# Tuning a nanobody against a HigB toxin

The starting design is a 112-residue nanobody set against a bacterial HigB family toxin, part of a type II toxin-antitoxin system.

Target sequence: MRIIAVKTLREYWEIHRDIEGQLRAWYYRARKAKWKTPDDVKRDYPTASIVADNRVIFDITRNYRLVVKIRYNIGIVYVRFIGTHQEYDRIDVTRI

Starting nanobody: EVQLVESGGGLVQAGGSLRLSCVASGITISNNQLAWYRQPPGNERDWVATIIGSKTSYADSVKGRFTVSRDNAKNTLYLQMNSLEPEDTATYYCWDLVNSIWGQGTLVTVSS

Computed backbone of the complex, before any changes:
Amino acid sequence: MRIIAVKTLREYWEIHRDIEGQLRAWYYRARKAKWKTPDDVKRDYPTASIVADNRVIFDITRNYRLVVKIRYNIGIVYVRFIGTHQEYDRIDVTRI
Amino acid sequence: EVQLVESGGGLVQAGGSLRLSCVASGITISNNQLAWYRQPPGNERDWVATIIGSKTSYADSVKGRFTVSRDNAKNTLYLQMNSLEPEDTATYYCWDLVNSIWGQGTLVTVSS
């Protein structure tokens, strides 16, 4: 998948160093992946949550969530949110 | 072109208050994940506060003293800083996660 923007991910993990390893690992796996459907995502990440408007929530660590929007037809993943579980809680992911 | 422009920095005495502004142009920020970071002299950039929708979060070092807010009508992010301490001396930056853009920074100096 093409990840937009890798700059966002890099800037975040360079400051939030406690998740650098796991967020980098997610990036390199997602970049190599060919997700054509939500089932492909769940195959690679069984704990991922599939929601409306092509949003997917990944568990990066026990405490961090990554929200993306996936354009399956063109193979693009847009980063929409990175934060702790507490920051993520009660956010409407379809509005971000 | 998307721009974030910080203002409101300056010299303030310990125990004082300051309000920083971050004006966005070229985008609407109302639903974006926005944050304040700061870089003390000679140190790495540290997280201060995050706002997304109506939800806010703070670094432990600023909880109870700093408040992040957003005025969607003015397309502006704010940081209200109360009970300022010399350790709060830094260049303060706003950040928009979705657009991958930083402001230029505004310097805050807290004198004892």
């Amino acid at each position: 998948m093409r990840i937009i923007a890798v700059k966002t991910l890099r800037e975040y993990w360079e400051i939030h160093r406690d998740i650098e390893g796991q967020l980098r690992a997610w990036y390199y796996r997602a970049r190599k992946a060919k997700w054509k459907t939500p089932d492909d995502v769940k195959r690679d990440y069984p704990t991922a949550s599939i929601v409306a408007d092509n949003r997917v929530i990944f568990d990066i660590t026990r405490n961090y969530r990554l929200v993306v929007k996936i354009r399956y037809n063109i193979g693009i993943v847009y980063v929409r949110f990175i934060g702790t579980h507490q920051e993520y809680d009660r956010i409407d992911v379809t509005r971000i | 072109e998307v721009q974030l422009v910080e203002s409101g920095g300056g010299l303030v005495q310990a125990g004082g208050s300051l309000r920083l502004s971050c004006v966005a142009s070229g985008i609407t920020i109302s639903n974006n994940q926005l944050a304040w970071y700061r870089q003390p002299p000679g140190n790495e950039r540290d997280w201060v506060a995050t706002i997304i929708g109506s939800k806010t979060s703070y670094a432990d070092s600023v909880k109870g003293r700093f408040t992040v807010s957003r005025d969607n009508a003015k397309n502006t992010l704010y940081l209200q800083m109360n009970s300022l301490e010399p350790e709060d001396t830094a260049t303060y930056y706003c950040w928009d996660l979705v657009n991958s853009i930083w402001g230029q920074g505004t310097l805050v100096t807290v004198s004892s």

All structures and effects here come from computer prediction, with no experimental confirmation. Residues are numbered sequentially along each chain, not by an antibody scheme.

The nanobody's framework residues Tyr37, Arg45, Trp47 and Trp102 lie along the target's Glu11, Ile15 and His16. CDR3 bridges the target's helical Thr8 and its strand at Arg80 to Ile82. CDR1 also meets that strand, while CDR2 reaches target Phe81, Glu87 and Ile91.

Each variant alters the nanobody and is compared with the working design, the best so far.

## 1. Position 52

Ile52 to Phe replaces a CDR2 side chain resting against target Phe81, Ile91 and Ile96. Predicted binding is improved, and this becomes the working design. The ring trades target Ile91 for Tyr88 and Asp92, and may cover this largely hydrophobic patch more fully.

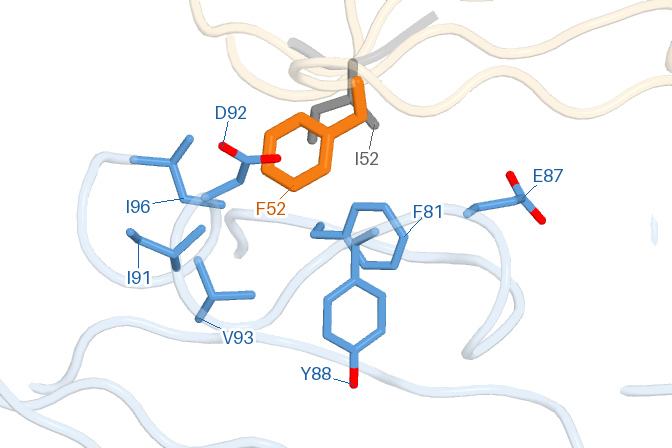
Ile52 to Phe near target Phe81, Tyr88 and Ile91, with the old side chain gray, the new one orange and target residues blue. The close-ups each come from a single predicted structure, whose polar contacts are dashed; a bond that most other predictions lack is treated as absent in the text.

## 2. Positions 55, 97 and 100

This variant combines Lys55 to Ser, Leu97 to Ser and Ser100 to Arg. Lys55 forms a salt bridge with target Asp89, Leu97 nestles between target Thr8 and the strand, and Ser100 hydrogen-bonds to target Lys7 and Thr8. The calculation strongly disfavors it. No reliable pose emerges, and blame cannot be divided among the changes.

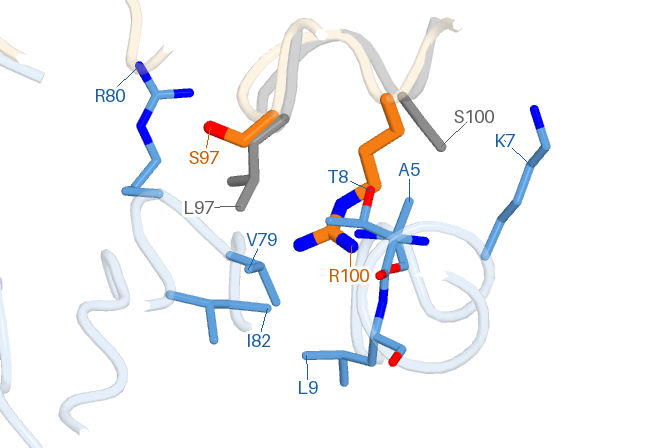
Ser100 to Arg and Leu97 to Ser, overlaid on the earlier pose near target Lys7, Thr8 and Ile82.

## 3. Positions 53, 95 and 100

Gly53 to Lys joins Trp95 to Phe and Ser100 to Ile. Gly53 grazes target Asp92, Trp95 leans on target Thr8 and Tyr12, and Ser100 bonds to the same helix. The variant is predicted to bind far worse. Its placement is uncertain, and any of the changes could be responsible.

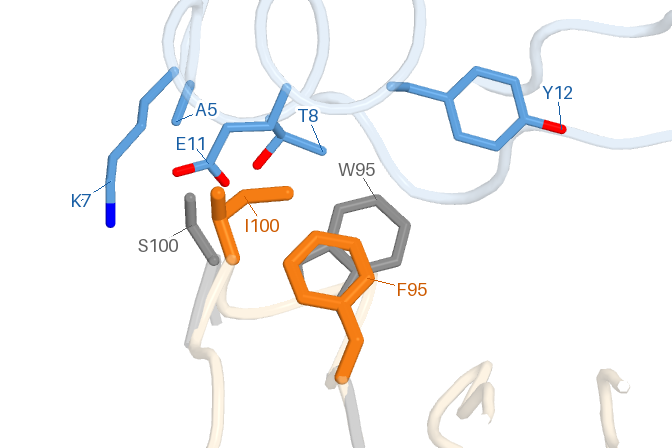
Ser100 to Ile and Trp95 to Phe, overlaid on the earlier pose near target Thr8 and Tyr12.

## 4. Position 53

Gly53 to Lys now comes alone, at the CDR2 site skimming target Asp92. The modelled interaction gets much weaker. The lysine does touch Asp92, while nanobody Lys55 loses contact with target Asp89. Perhaps the loop needs glycine's flexibility, but the contacts hardly explain so large a drop.

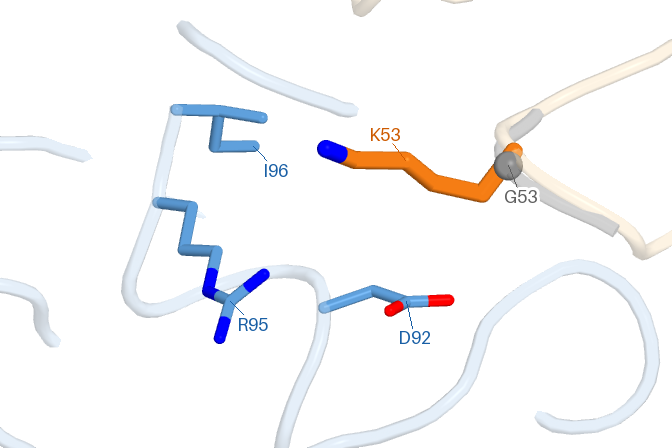
Gly53 to Lys beside target Asp92, Arg95 and Ile96.

## 5. Position 100

Ser100 to Asp puts a charge on the CDR3 residue hydrogen-bonded to target Lys7 and Thr8. It underperforms badly in silico. The model finds no dependable arrangement, despite that nearby positive lysine, so the site may suit only a small residue.

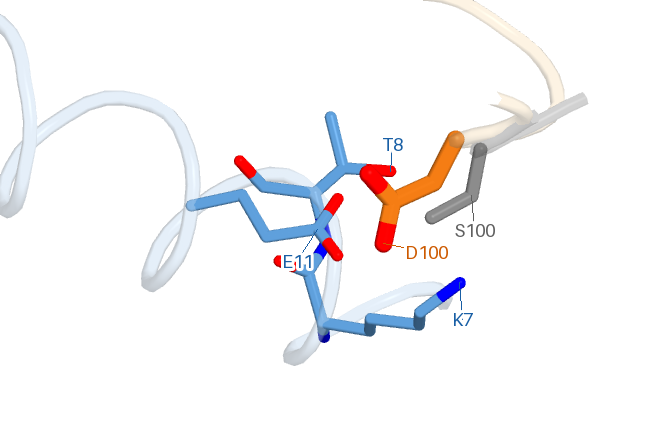
Ser100 to Asp, overlaid on the earlier pose near target Lys7, Thr8 and Glu11.

## 6. Positions 32, 33 and 98

The changes are Asn32 to Tyr, Gln33 to Arg and Val98 to Phe. Asn32 has no lasting contact, Gln33 touches target Phe81 and bonds to the Ile82 backbone, and Val98 meets target Arg80. Predicted binding is sharply reduced. With no trustworthy pose, crowding against the strand is only a guess.

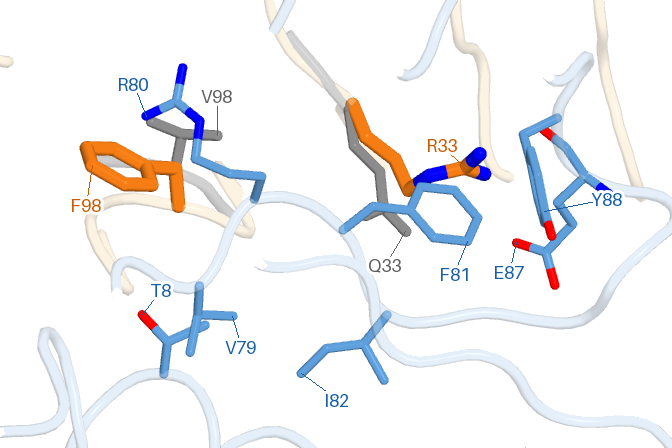
Val98 to Phe and Gln33 to Arg, overlaid on the earlier pose near target Arg80, Phe81 and Ile82.

## 7. Position 95

Trp95 to Glu replaces the CDR3 ring lying against target Thr8 and Tyr12. This is heavily disfavored by the calculation. The complex no longer settles convincingly, plausibly because a broad aromatic surface gives way to a negative charge near target Glu11.

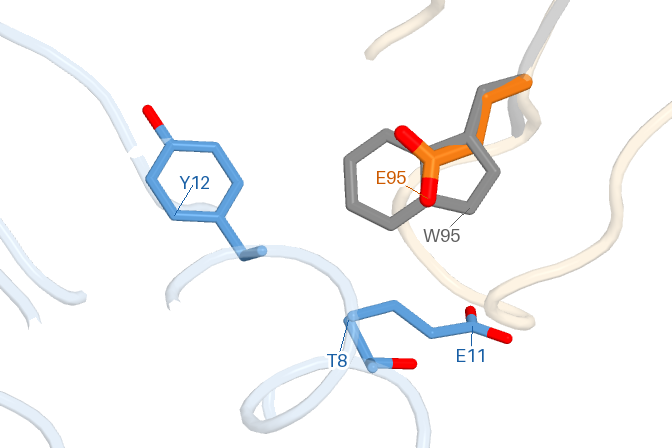
Trp95 to Glu, overlaid on the earlier pose near target Thr8, Glu11 and Tyr12.

## 8. Positions 52, 97 and 98

Phe52 to Ile restores the original residue at the target's Phe81 patch, alongside Leu97 to Ile and Val98 to Pro. Leu97 contacts target Thr8 and Arg80 to Ile82, and Val98 touches Arg80. The variant outperforms the working design in silico and replaces it.

Ile52 meets target Phe81 and Ile91. Ile97 keeps only its backbone bond to target Thr8, and Pro98 stays against Arg80. Nanobody Lys55 gains bonds to the target's Gln86 and Asp89 backbones. A branched residue followed by proline may stiffen CDR3, though no change is tested alone.

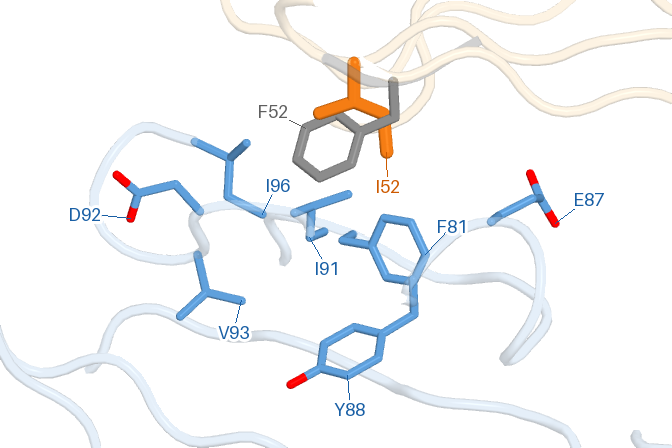
Phe52 to Ile near target Phe81, Tyr88 and Ile91.

## 9. Positions 33, 99 and 100

Gln33 to Val, Asn99 to Tyr and Ser100 to Leu arrive together. Gln33 bonds to the target strand, Asn99 has no regular partner, and Ser100 now rests against target Lys7 and Thr8. The modelled interaction becomes far weaker. The pose is unresolved, and either losing the glutamine's bond or adding bulk could contribute.

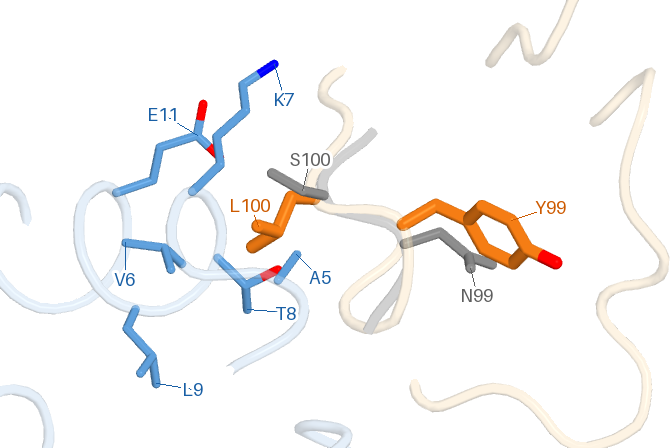
Ser100 to Leu and Asn99 to Tyr, overlaid on the earlier pose near target Lys7 and Thr8.

## 10. Position 33

Gln33 to Trp enlarges the CDR1 residue that touches target Phe81 and bonds to the Ile82 backbone. Predicted binding falls steeply. The ring spreads across target Arg80 to Ile82, but that bond disappears, as do nanobody Lys55's bonds to the target backbone. Extra surface apparently cannot replace a well-placed amide.

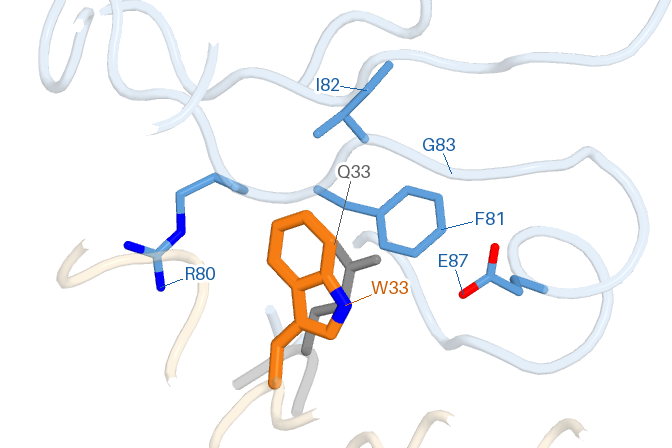
Gln33 to Trp against target Arg80, Phe81 and Ile82.

## 11. Positions 32, 52 and 57

Here the changes are Asn32 to Glu, Ile52 to Leu and Ser57 to Thr. Asn32 brushes target Arg80, Ile52 meets target Phe81 and Ile91, and Ser57 lies against target Gln86 and Glu87, bonding to the former's backbone. The design is predicted to bind much worse. Leu52 adds target Ile96, but Glu32 finds no steady partner. Thr57 and nanobody Tyr58 both lose their bonds to Gln86, which may be part of the cost.

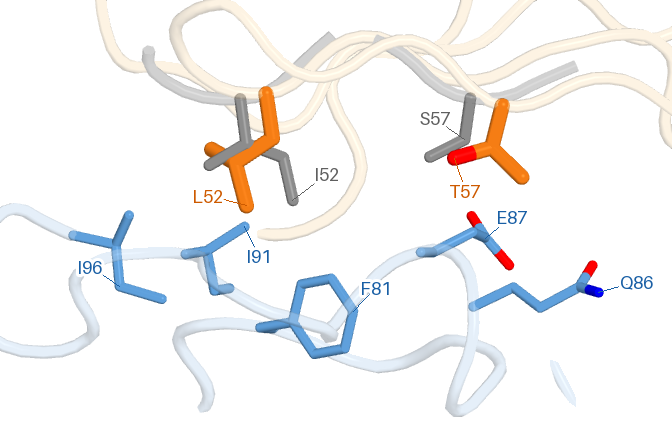
Ile52 to Leu and Ser57 to Thr near target Phe81, Gln86 and Glu87.

## 12. Positions 31, 55 and 97

Asn31 to Gly accompanies Lys55 to Tyr and Ile97 to Met. Asn31 skims target Arg95 and Ile96, Lys55 bonds to the target's Gln86 and Asp89 backbones, and Ile97's backbone bonds to target Thr8. In silico, the variant underperforms by a wide margin. Met97 reaches the strand, but Tyr55 shifts to target Glu87 and Arg90 without lysine's bonds, and nanobody Thr50 loses its bond to Glu87. A loosened CDR2 may be the cause.

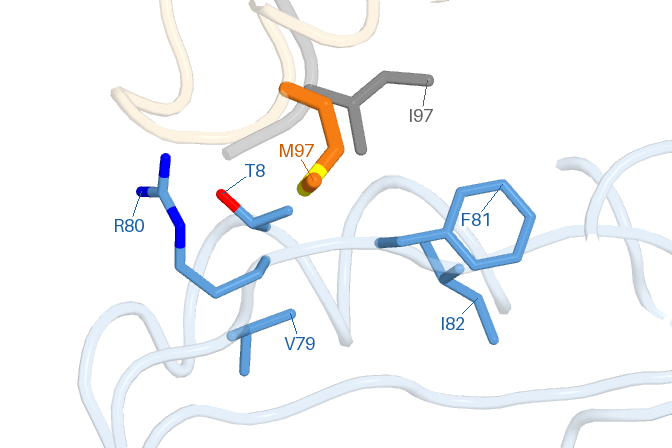
Ile97 to Met between target Thr8 and Arg80 to Ile82.

## 13. Position 100

Ser100 to Gln lengthens the residue beside target Lys7 and Thr8 while keeping it neutral and polar. The calculation strongly disfavors it. No convincing pose results. Every replacement tried here is larger than serine, which suggests limited room.

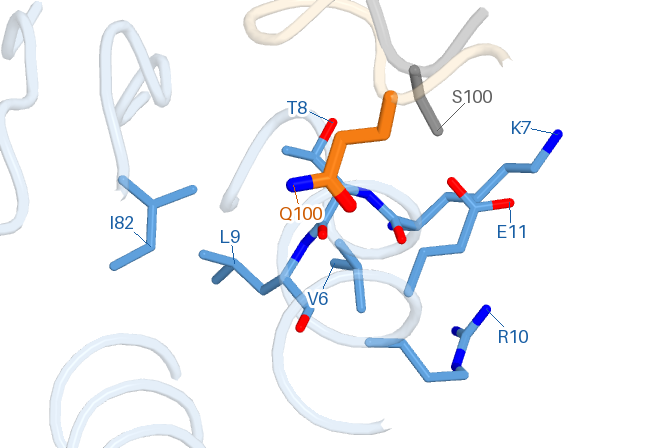
Ser100 to Gln, overlaid on the earlier pose near target Lys7, Thr8 and Glu11.

## 14. Positions 52, 57 and 97

Ile52 to Leu, Ser57 to Thr and Ile97 to Met alter contacts with target Phe81, Gln86 and Thr8, respectively. Predicted binding is reduced, though less severely than in variant 11. Leu52 and Met97 touch more of the target, yet the Gln86 bonds vanish again and nanobody Pro98 leaves target Arg80. Those losses seem to outweigh the gains.

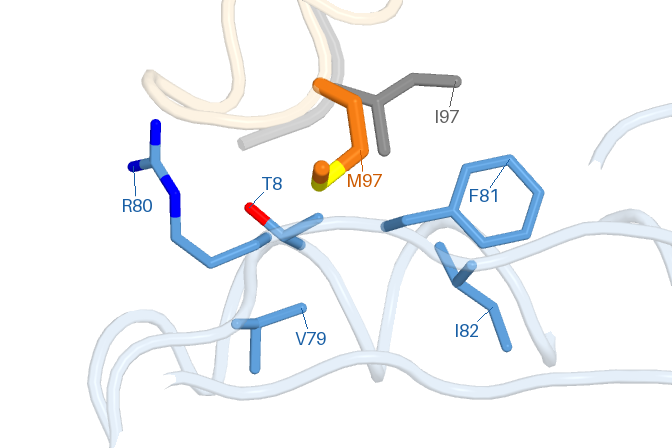
Ile97 to Met near target Thr8, Arg80 and Phe81.

## 15. Position 50

Thr50 to Val swaps a methyl for the CDR2 hydroxyl bonded to target Glu87. The modelled interaction weakens drastically. The nanobody has no clear placement, and since the residues are similar in shape, the missing hydrogen bond is the likely reason.

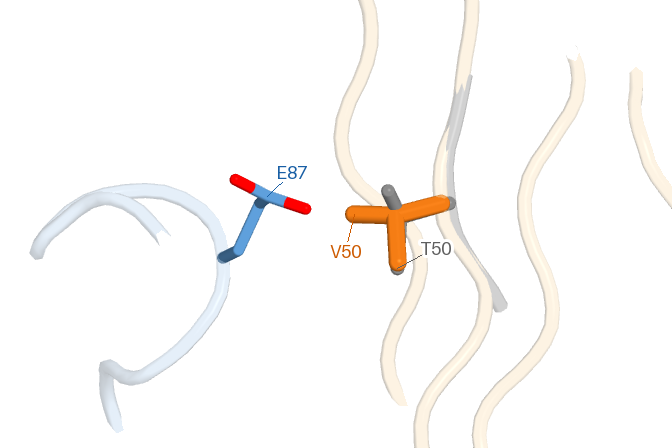
Thr50 to Val, overlaid on the earlier pose beside target Glu87.

## 16. Position 33

Gln33 to Glu turns the amide bonded to the target's Ile82 backbone into a carboxylate. This variant is predicted to bind far worse. Its pose is unreliable. Glutamate matches glutamine's size but cannot donate a hydrogen bond, again suggesting that the amide matters.

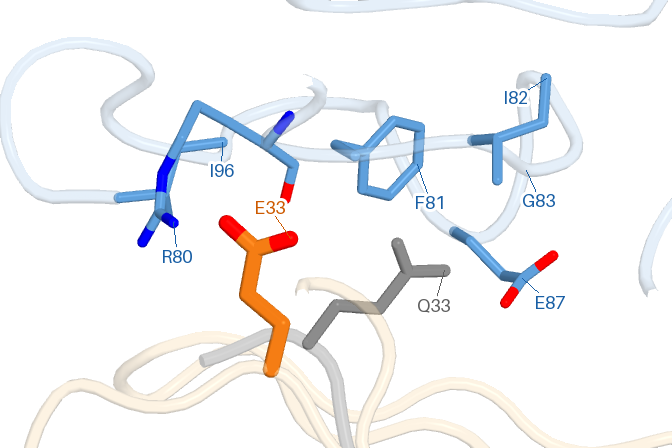
Gln33 to Glu, overlaid on the earlier pose near target Phe81, Ile82 and Glu87.

## 17. Positions 52, 55 and 97

Ile52 to Leu, Lys55 to Tyr and Ile97 to Met change the residues meeting target Phe81, the Gln86 and Asp89 backbones, and Thr8, respectively. Predicted binding is greatly reduced. Leu52 and Met97 extend their contacts, but as in variant 12, lysine's bonds and Thr50's bond to target Glu87 disappear. The repeat casts suspicion on Tyr55 without isolating it.

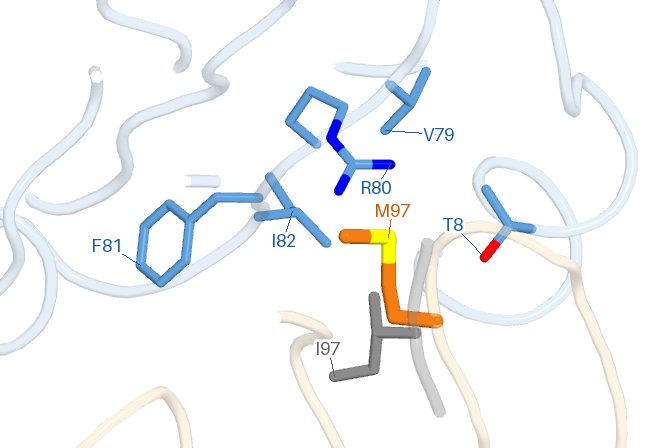
Ile97 to Met near target Val79 to Ile82.

## What this target wants

Variant 8 is the best overall. It differs from the start only by Leu97 to Ile and Val98 to Pro, and is predicted to bind far better, with a confidently modelled interface.

Final nanobody: EVQLVESGGGLVQAGGSLRLSCVASGITISNNQLAWYRQPPGNERDWVATIIGSKTSYADSVKGRFTVSRDNAKNTLYLQMNSLEPEDTATYYCWDIPNSIWGQGTLVTVSS

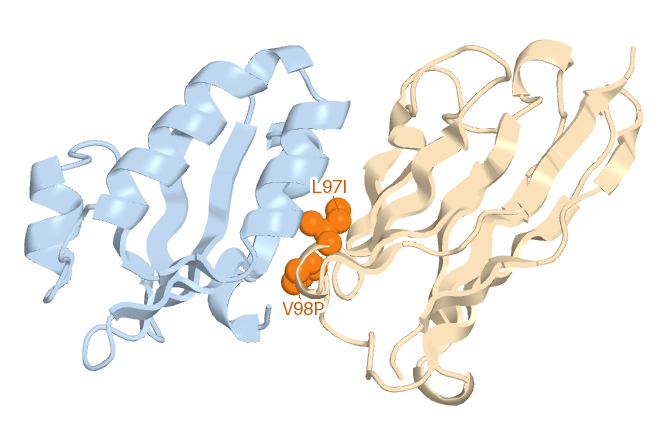
The final complex, with the target pale blue, the nanobody pale orange and the changed side chains as orange spheres.

The predictions favor precise hydrogen bonding: a neutral amide at nanobody position 33 for the target's Ile82 backbone, and a hydroxyl at 50 for target Glu87. Lys55 and Ser57 appear to secure the backbone around target Gln86, though they were only changed in combinations.

Along the target's Thr8 helix, the predictions favor a large aromatic at nanobody position 95, a small serine at 100 and the Ile97–Pro98 pair, with the framework covering target Ile15 and His16. A hydrophobic residue at 52 suits target Phe81, and glycine is preferred to lysine at 53.

They disfavor enlarging Ser100, making position 33 or 95 acidic, and giving up hydrogen bonds for added bulk.